# Fitting a helical minibinder to an Acinetobacter DUF4431 protein

This site on the DUF4431 domain-containing protein from Acinetobacter poses a problem of mixed chemistry. Phenylalanines, a tyrosine and a methionine share the surface with histidines, acidic side chains and loop backbone. A binder has to cover the greasy groups while compensating the polar ones for the water it displaces.

The target sequence: MKKIFISMLMVMPILSHAQNFYYGKPATISGKLIKIKSLHPNQETFGGNQIALALDQQLNVNGEEGLEKTKLIQLADSNMQRYNQYFKKEGKAIDVKCSELFRAETAHHTTKVLCFVDSVKYK

The starting minibinder, 91 residues long: GKITPRKFAIMAISILGRVIQFSKKELRKKASKLLRKVYKAYRENPGTPNIPEYKEMVKELRKIVEKVEDEEVRKTAMKELEKLQKLVDES

Predicted starting complex, target first:
């Protein structure tokens, strides 16, 4: 009597596709620093230039309302020395580790998806 | 000017958004919590201002703005907060 031991494939690794980005989660993104204009209605108080990353590749970000596709992500940063350097480094290629990706919630947010910067590496 | 629910929400959210953009995680969490309270207050009473509630939220907002580490961010946020305080007090 031959026992054919068919190995159950119930623990097959799920092949991950390239686009596993999520709101509220860390992410590493790459692109070029650019200045963008604030669209805040109070330009006198909150106007001026902001910093975004023009992404090398489209980002697909998952959230409760479905998938958000973007090639432009505004940067938020609690390190003001680093933030001010972004303006001096416009056009530079940069890798950014985001502590999280987050959704625009206020008029300060010019892009649909934002990155809160944890660390950066200029190329 | 007389404060409306829409004007209160816009001004408070603008101040909080500035804090969230440039503050460390602990202060961002406090600012985000108040941000949700502001959205809730507007959603529940979009036509009639709840002046006592707005006064309490301005007190909370001041405590958050005072803790902003960056001087320029703090000064800008405080300047707008004083305008908001005045509008609420005049109503």
């Amino acid at each position: 009597m031959k026992k054919i031991f068919i190995s159950m494939l119930m623990v097959m690794p799920i092949l991950s596709h390239a686009q596993n980005f999520y709101y509220g989660k860390p992410a590493t993104i790459s692109g070029k620093l650019i200045k963008i204009k604030s669209l805040h209605p109070n330009q006198e108080t909150f106007g001026g230039n902001q910093i975004a990353l023009a992404l090398d590749q489209q980002l697909n970000v998952n959230g409760e309302e479905g998938l958000e596709k973007t090639k432009l992500i505004q940067l938020a940063d609690s390190n003001m020395q680093r933030y001010n350097q972004y303006f001096k480094k416009e056009g530079k290629a940069i890798d950014v580790k985001c502590s999280e990706l987050f959704r625009a919630e206020t008029a300060h947010h010019t892009t649909k998806v934002l990155c809160f910067v944890d660390s950066v590496k200029y190329k | 000017g007389k404060i409306t629910p829409r004007k209160f929400a816009i001004m408070a959210i603008s101040i909080l958004g500035r804090v969230i953009q440039f503050s460390k995680k602990e202060l961002r969490k406090k600012a985000s919590k108040l941000l949700r309270k502001v959205y809730k207050a507007y959603r529940e009473n979009p036509g009639t201002p709840n002046i006592p509630e707005y006064k309490e939220m301005v007190k909370e907002l001041r405590k958050i703005v005072e803790k902003v580490e960056d001087e320029e961010v703090r000064k800008t946020a405080m300047k707008e907060l004083e305008k908001l305080q005045k509008l609420v007090d005049e109503s």

All structures and binding outcomes here come from computation, not measurement.

At the start, the binder's first helix lies against target His40, Phe46, Thr106 and His108, and reaches target Ala76, Asp77, Met80 and Tyr83. The second helix meets target Glu105 and Phe116, and the fourth meets target Asn42 and Phe46. Every substitution is in the binder, and each mutant is compared with its parent, the best design so far.

## Met14 and Glu18

With methionine in place of Ser14 and glutamate in place of Arg18, the mutant is predicted to bind far worse. In the parent, both first-helix residues touch target Phe46 and make backbone hydrogen bonds with target His108, while Ser14 also bonds to target His40. The mutant cannot be placed reliably, so its contacts are unknown.

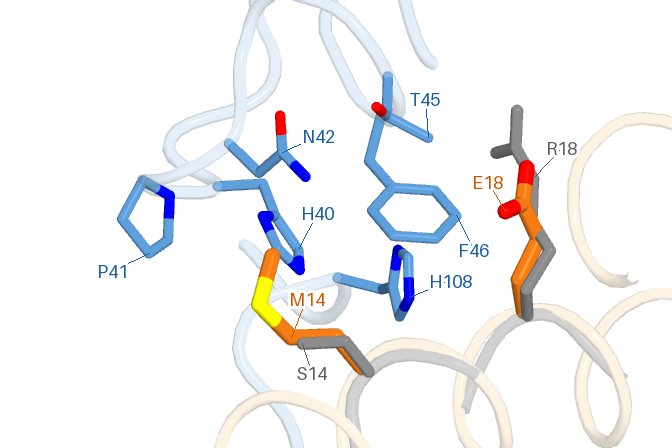
Methionine in place of Ser14 and glutamate in place of Arg18, overlaid on the parent's pose near target His40, Phe46 and His108, with old side chains gray, new ones orange and target residues blue. Each close-up shows one of several predicted models, with close polar atoms joined by dashes; a bond that most other predictions lack is treated as absent in the text.

## His21 and Leu28

Histidine in place of Gln21, with leucine in place of Arg28, is strongly disfavored by the calculation. Gln21 in the first helix rests on target Ala76 and shares a backbone hydrogen bond with target Asp77. Arg28 in the second covers target Phe116. No dependable complex emerges to show which change matters.

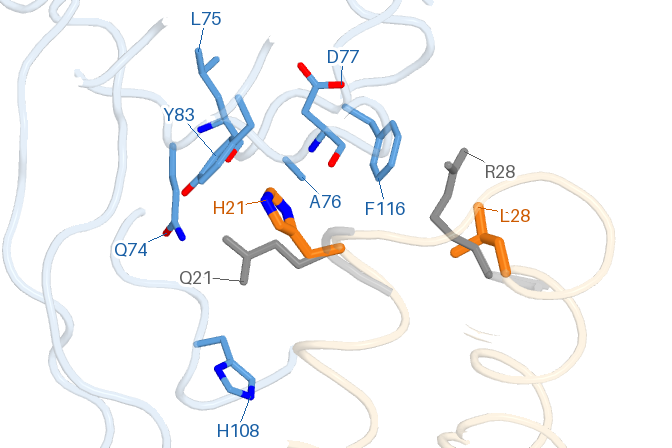
Histidine in place of Gln21 and leucine in place of Arg28, overlaid on the parent's pose near target Ala76, Asp77 and Phe116.

## His18 and Lys28

Histidine in place of Arg18 and lysine in place of Arg28 make binding much less likely, by the model, and leave the docking uncertain. The parent's arginines lie against target rings: Phe46, His108 and Phe116. Lysine keeps the charge at position 28, but that does not rescue this pair.

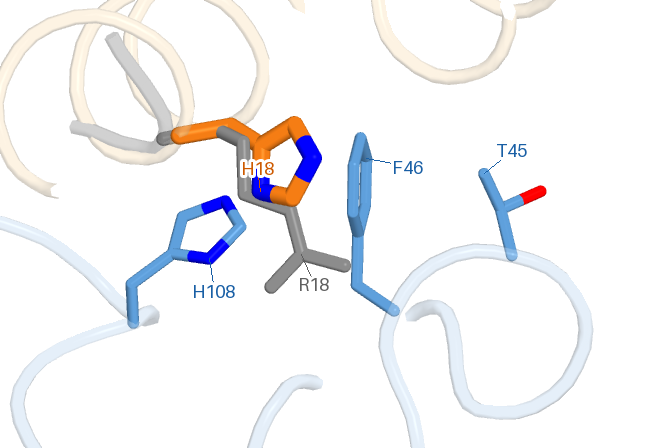
Histidine in place of Arg18, beside target Thr45, Phe46 and His108.

## Arg39

Arginine in place of Tyr39 is predicted to bind better, and this mutant becomes the parent. The second-helix position keeps its hydrogen bond to the backbone of target Glu105, although binder Leu35 loses its packing on that glutamate. A positive charge beside an acidic residue plausibly explains the gain, though no salt bridge appears in this structure.

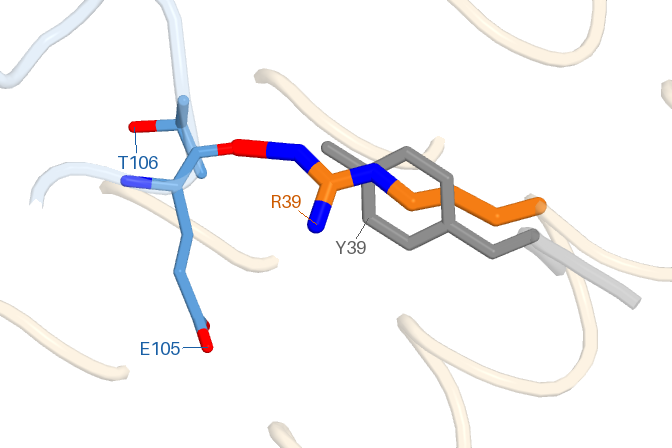
Arginine in place of Tyr39, beside target Glu105 and Thr106.

## Phe20

The calculation strongly disfavors phenylalanine in place of Ile20. The first-helix isoleucine only grazes target Phe116, whereas the ring settles on target Phe102. Elsewhere, binder Arg39 gains a salt bridge to target Glu105, and binder Val73 leaves target Met80. These contacts do not readily explain so large a setback.

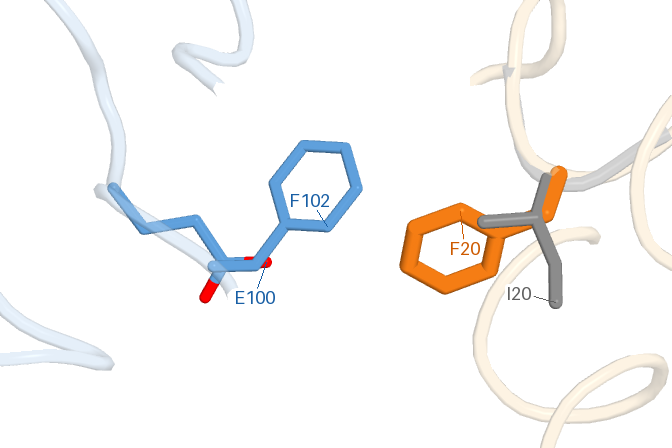
Phenylalanine in place of Ile20, beside target Glu100 and Phe102.

## Ile22 and Gly80

With isoleucine in place of Phe22 and glycine in place of Glu80, predicted binding is far worse. The parent's Phe22 sits on target Met80 and Tyr83, while its Glu80 bonds to target Asn42 and touches target Phe46. The mutant has no trustworthy placement. Either side chain could be missed, and glycine may also loosen the fourth helix.

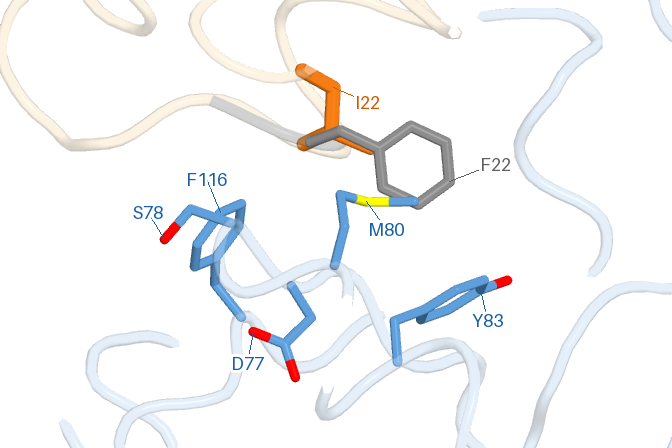
Isoleucine in place of Phe22, overlaid on the parent's pose near target Met80 and Tyr83.

## Thr18 and His39

A mutant carrying threonine in place of Arg18 and histidine in place of Arg39 is much less likely to bind, by the model. Thr18 still touches target Phe46 and hydrogen-bonds to target His108. His39 merely brushes target Glu105, losing the bond to its backbone, while binder Leu35 regains its packing there. Shorter reach at either position may be responsible.

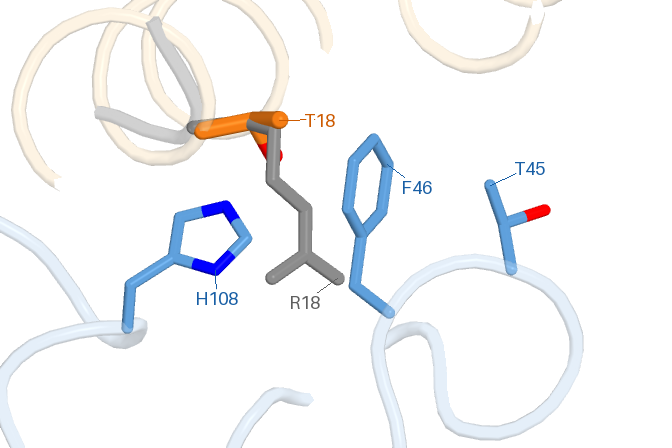
Threonine in place of Arg18, beside target Thr45, Phe46 and His108.

## Met39

Methionine in place of Arg39 is predicted to bind worse. The hydrogen bond to the backbone of target Glu105 disappears, and methionine finds no lasting contact. This single change suggests that a long side chain here also needs a hydrogen-bond donor, which both tyrosine and arginine supply.

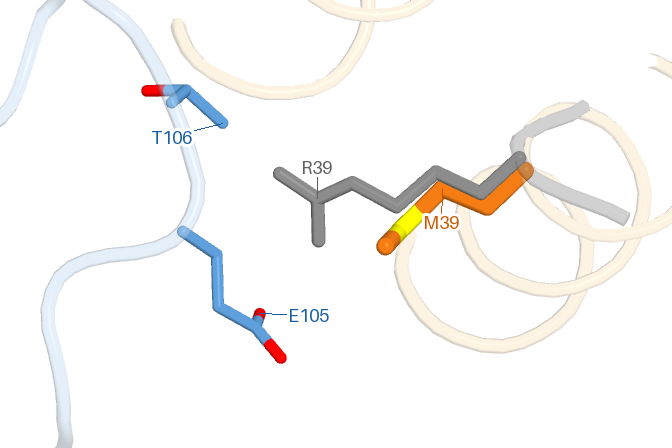
Methionine in place of Arg39, beside target Glu105 and Thr106.

## Glu18 and Ala22

Glutamate in place of Arg18, together with alanine in place of Phe22, is heavily disfavored by the calculation. One reverses the charge beside target Phe46 and His108, and the other removes the ring covering target Met80 and Tyr83. No reliable binding mode results, and their effects cannot be separated.

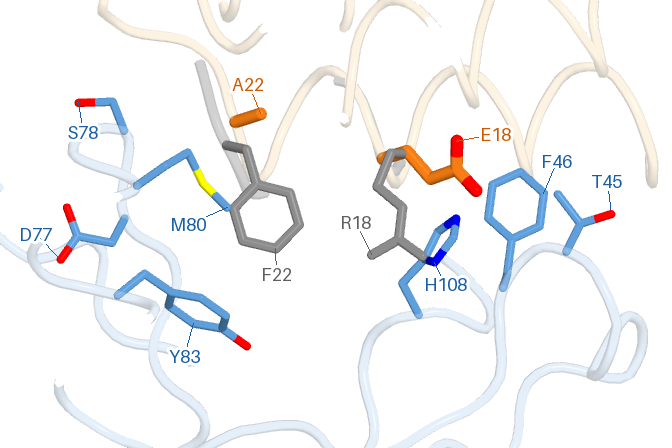
Glutamate in place of Arg18 and alanine in place of Phe22, overlaid on the parent's pose near target Phe46, Met80, Tyr83 and His108.

## Ala73 and Glu83

Alanine in place of Val73 and glutamate in place of Lys83 give far worse predicted binding. In the parent's fourth helix, Val73 leans on target Met80 and Lys83 just reaches target Thr45. Lost hydrophobic cover or the charge reversal could be to blame, but the mutant's placement is too uncertain to tell.

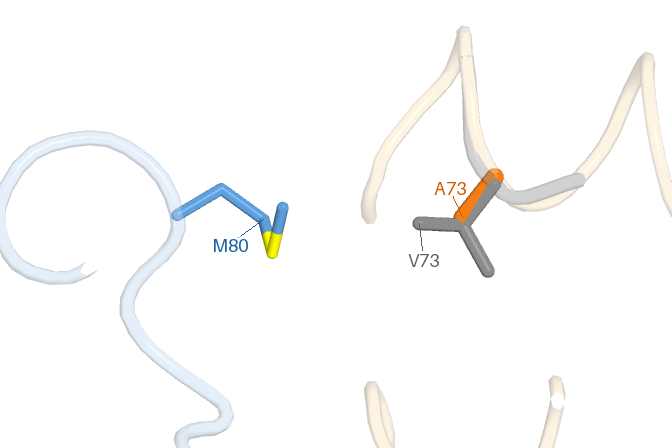
Alanine in place of Val73, overlaid on the parent's pose near target Met80.

## Tyr18 and Leu21

Tyrosine in place of Arg18 and leucine in place of Gln21 are favored by the calculation, and both are carried forward. Tyr18 preserves arginine's contacts with target Phe46 and His108. Leu21 keeps those with target Ala76 and Asp77 and adds packing against target His108 and His109. Binder Ile20 now rests on target Phe116, while binder Ser14 leaves target Phe46. Less polar side chains seem to suit these rings, though neither substitution can take sole credit.

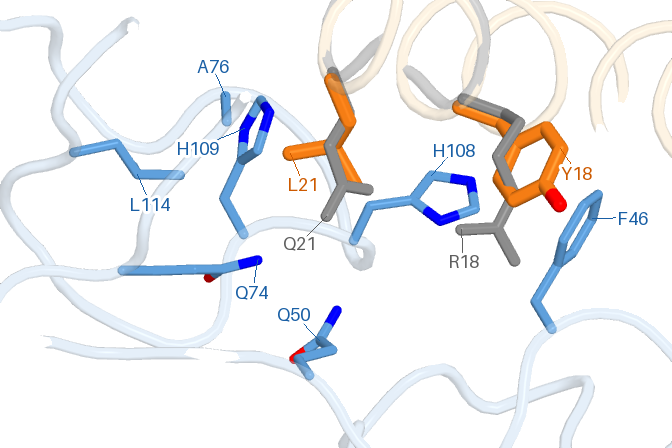
Tyrosine in place of Arg18 and leucine in place of Gln21, among target Phe46, Ala76, His108 and His109.

## Ile19 and Leu32

With isoleucine in place of Val19 and leucine in place of Ser32, the mutant is more likely to bind, by the model, and becomes the parent. Position 19 has no persistent target contact before or after. Leu32, unlike serine, reaches from the second helix to target Phe102 and Glu105. Binder Ile20 also meets target Phe102, and binder Arg28 and Arg39 form salt bridges with target Glu100 and Glu105, respectively. Leucine's added cover is the more visible explanation, but Ile19 may contribute indirectly.

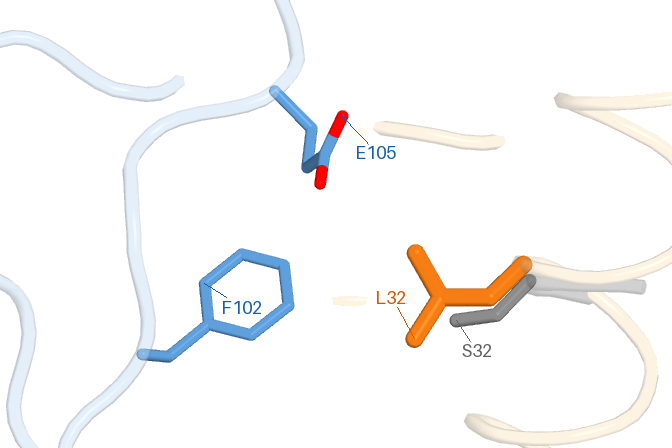
Leucine in place of Ser32, beside target Phe102 and Glu105.

## Arg18 and Gln21

Restoring arginine in place of Tyr18 and glutamine in place of Leu21 makes predicted binding far worse. Arg18 still lies against target Phe46 and His108, but position 21 trades target His108 and His109 for target Ala76. Binder Ile20 loses target Phe102 and Phe116, and binder Arg28 loses its salt bridge. The tyrosine and leucine pair apparently helps seat its neighbors too.

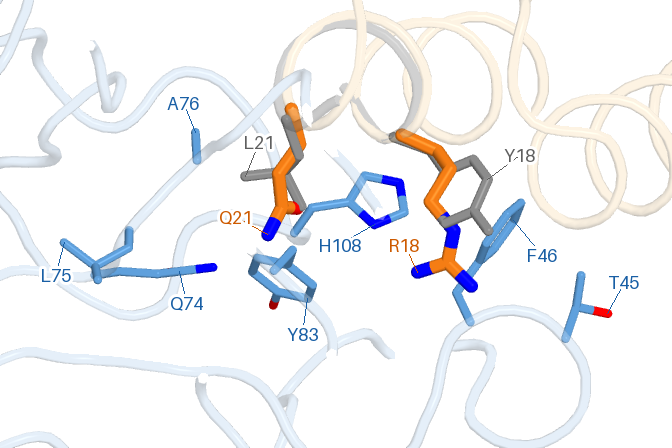
Arginine in place of Tyr18 and glutamine in place of Leu21, near target Phe46, Ala76 and His108.

## Gly10 and Glu85

The calculation favors glycine in place of Ile10 with glutamate in place of Gln85, so both enter the parent. Neither position, in the first and fourth helices respectively, holds a steady target contact before or after. Binder Ser14, Ile20 and Thr76 gain packing on target His40, His109 and Thr45, respectively, while binder Leu21 loses target His108. The helices may settle differently, but the contacts offer no direct explanation.

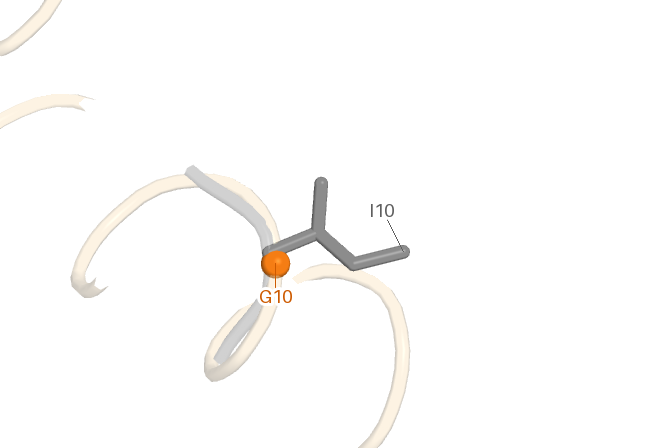
Glycine in place of Ile10, with no target residue near enough to draw.

## Ser17 and Ile22

Serine in place of Gly17 and isoleucine in place of Phe22 leave the mutant much less likely to bind, by the model. Gly17's backbone hydrogen bond with target His109 gives way to serine packing on target His108, and binder Ser14 loses its hydrogen bonds to that histidine. Ile22 retains target Met80 but loses target Tyr83. Crowding at position 17 and the missing ring are both plausible causes.

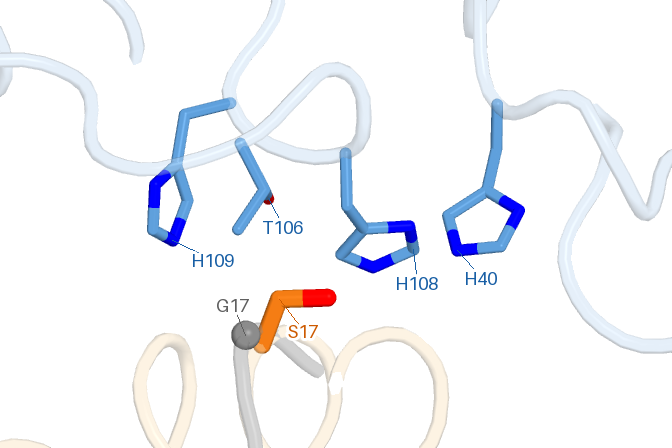
Serine in place of Gly17, near target His40, Thr106, His108 and His109.

## Asp14 and Leu39

With aspartate in place of Ser14 and leucine in place of Arg39, the design is predicted to bind far worse. Asp14 keeps target His40 and the backbone bond with target His108, but lacks serine's additional bond to the latter. Leucine can make neither of arginine's polar interactions with target Glu105. Binder Gly17 also loses its bond with target His109, suggesting a looser hold along that loop.

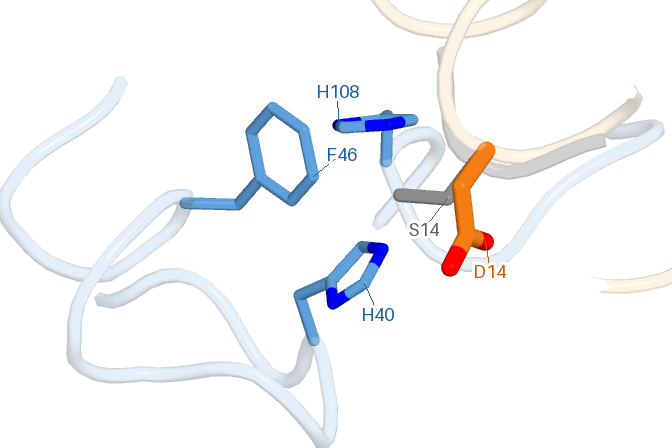
Aspartate in place of Ser14, beside target His40, Phe46 and His108.

## Leu22

Leucine in place of Phe22 is strongly disfavored by the calculation. It still touches target Met80 and Tyr83, so the partners alone do not explain the result. Binder Leu21 and Lys24 gain contact with target Ala76 and Ser78, while binder Leu32 leaves target Phe102. The broad, flat ring probably provides a fit that an aliphatic side chain cannot.

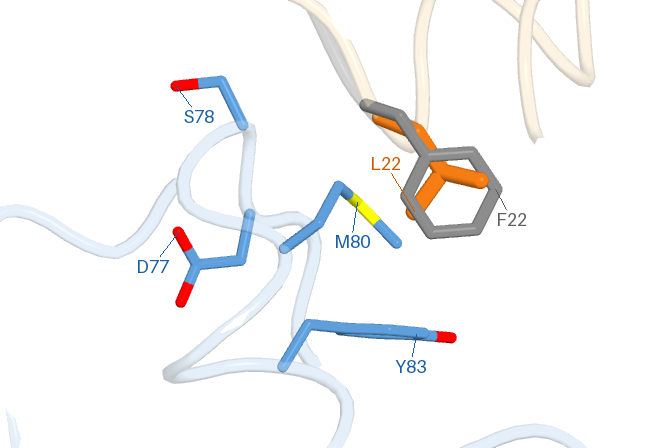
Leucine in place of Phe22, near target Ser78, Met80 and Tyr83.

## Leu23 and Lys35

Leucine in place of Ser23, with lysine in place of Leu35, is predicted to bind far worse. Position 23, in a loop, only skims target Ser78 either way. Lys35 turns a glancing second-helix contact into a salt bridge with target Glu105, but binder Ser14 and Gly17 each lose a hydrogen bond, to target His108 and His109 respectively. The new ion pair may not repay that disturbance.

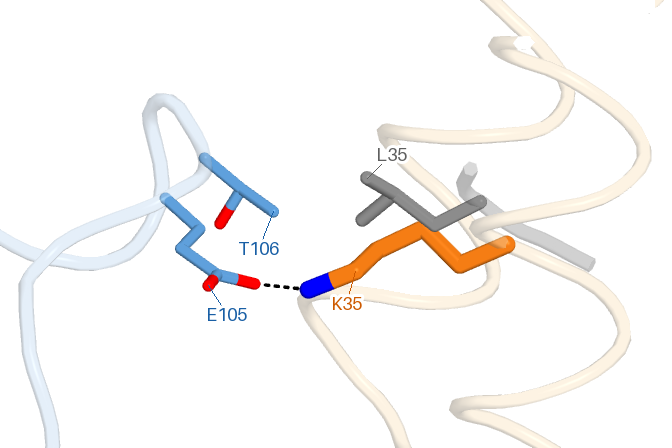
Lysine in place of Leu35, beside target Glu105 and Thr106.

## The resulting design and what the target wants

The best design carries Gly10, Tyr18, Ile19, Leu21, Leu32, Arg39 and Glu85. It is predicted to bind far better than the start, with a confidently modelled interface.

Its sequence: GKITPRKFAGMAISILGYIILFSKKELRKKALKLLRKVRKAYRENPGTPNIPEYKEMVKELRKIVEKVEDEEVRKTAMKELEKLEKLVDES

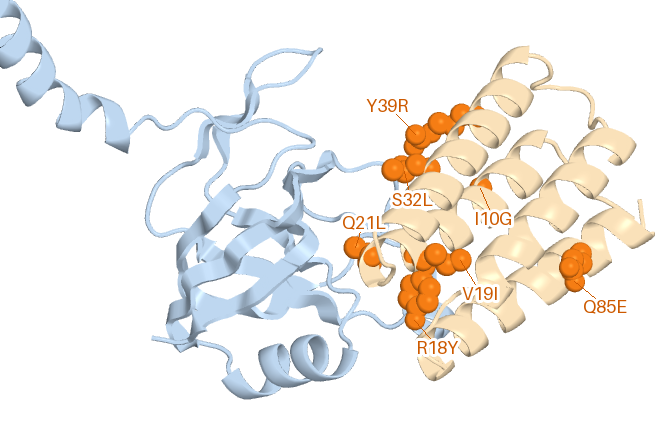
The final complex, with the target pale blue, the binder pale orange and side chains that differ from the start as orange spheres.

The predictions favor a first helix that fits closely against target His40, His108 and His109. Small binder residues, Ser14 and Gly17, supply the hydrogen bonds, although neither is tested alone. Around them, the favored binder has Tyr18 and Leu21 as a pair, isoleucine at position 20 against target Phe102 and Phe116, and an aromatic Phe22 on target Met80 and Tyr83.

On the second helix, the predictions favor a long hydrogen-bond donor at position 39 for target Glu105, with arginine the best of those tried. The favored design also has hydrophobic Leu32 on target Phe102, and Arg28 spanning target Glu100 and Phe116. Its fourth helix adds cover, with Val73 on target Met80, and Thr76 and Glu80 on target Phe46.

The clearest things to avoid, from single substitutions, are phenylalanine at binder position 20, leucine at 22 and methionine at 39. Paired substitutions also caution against larger residues at 14 and 17 and an acid at 18. An added contact or salt bridge is not enough by itself to improve predicted binding, so each is best judged alongside what shifts elsewhere in the interface.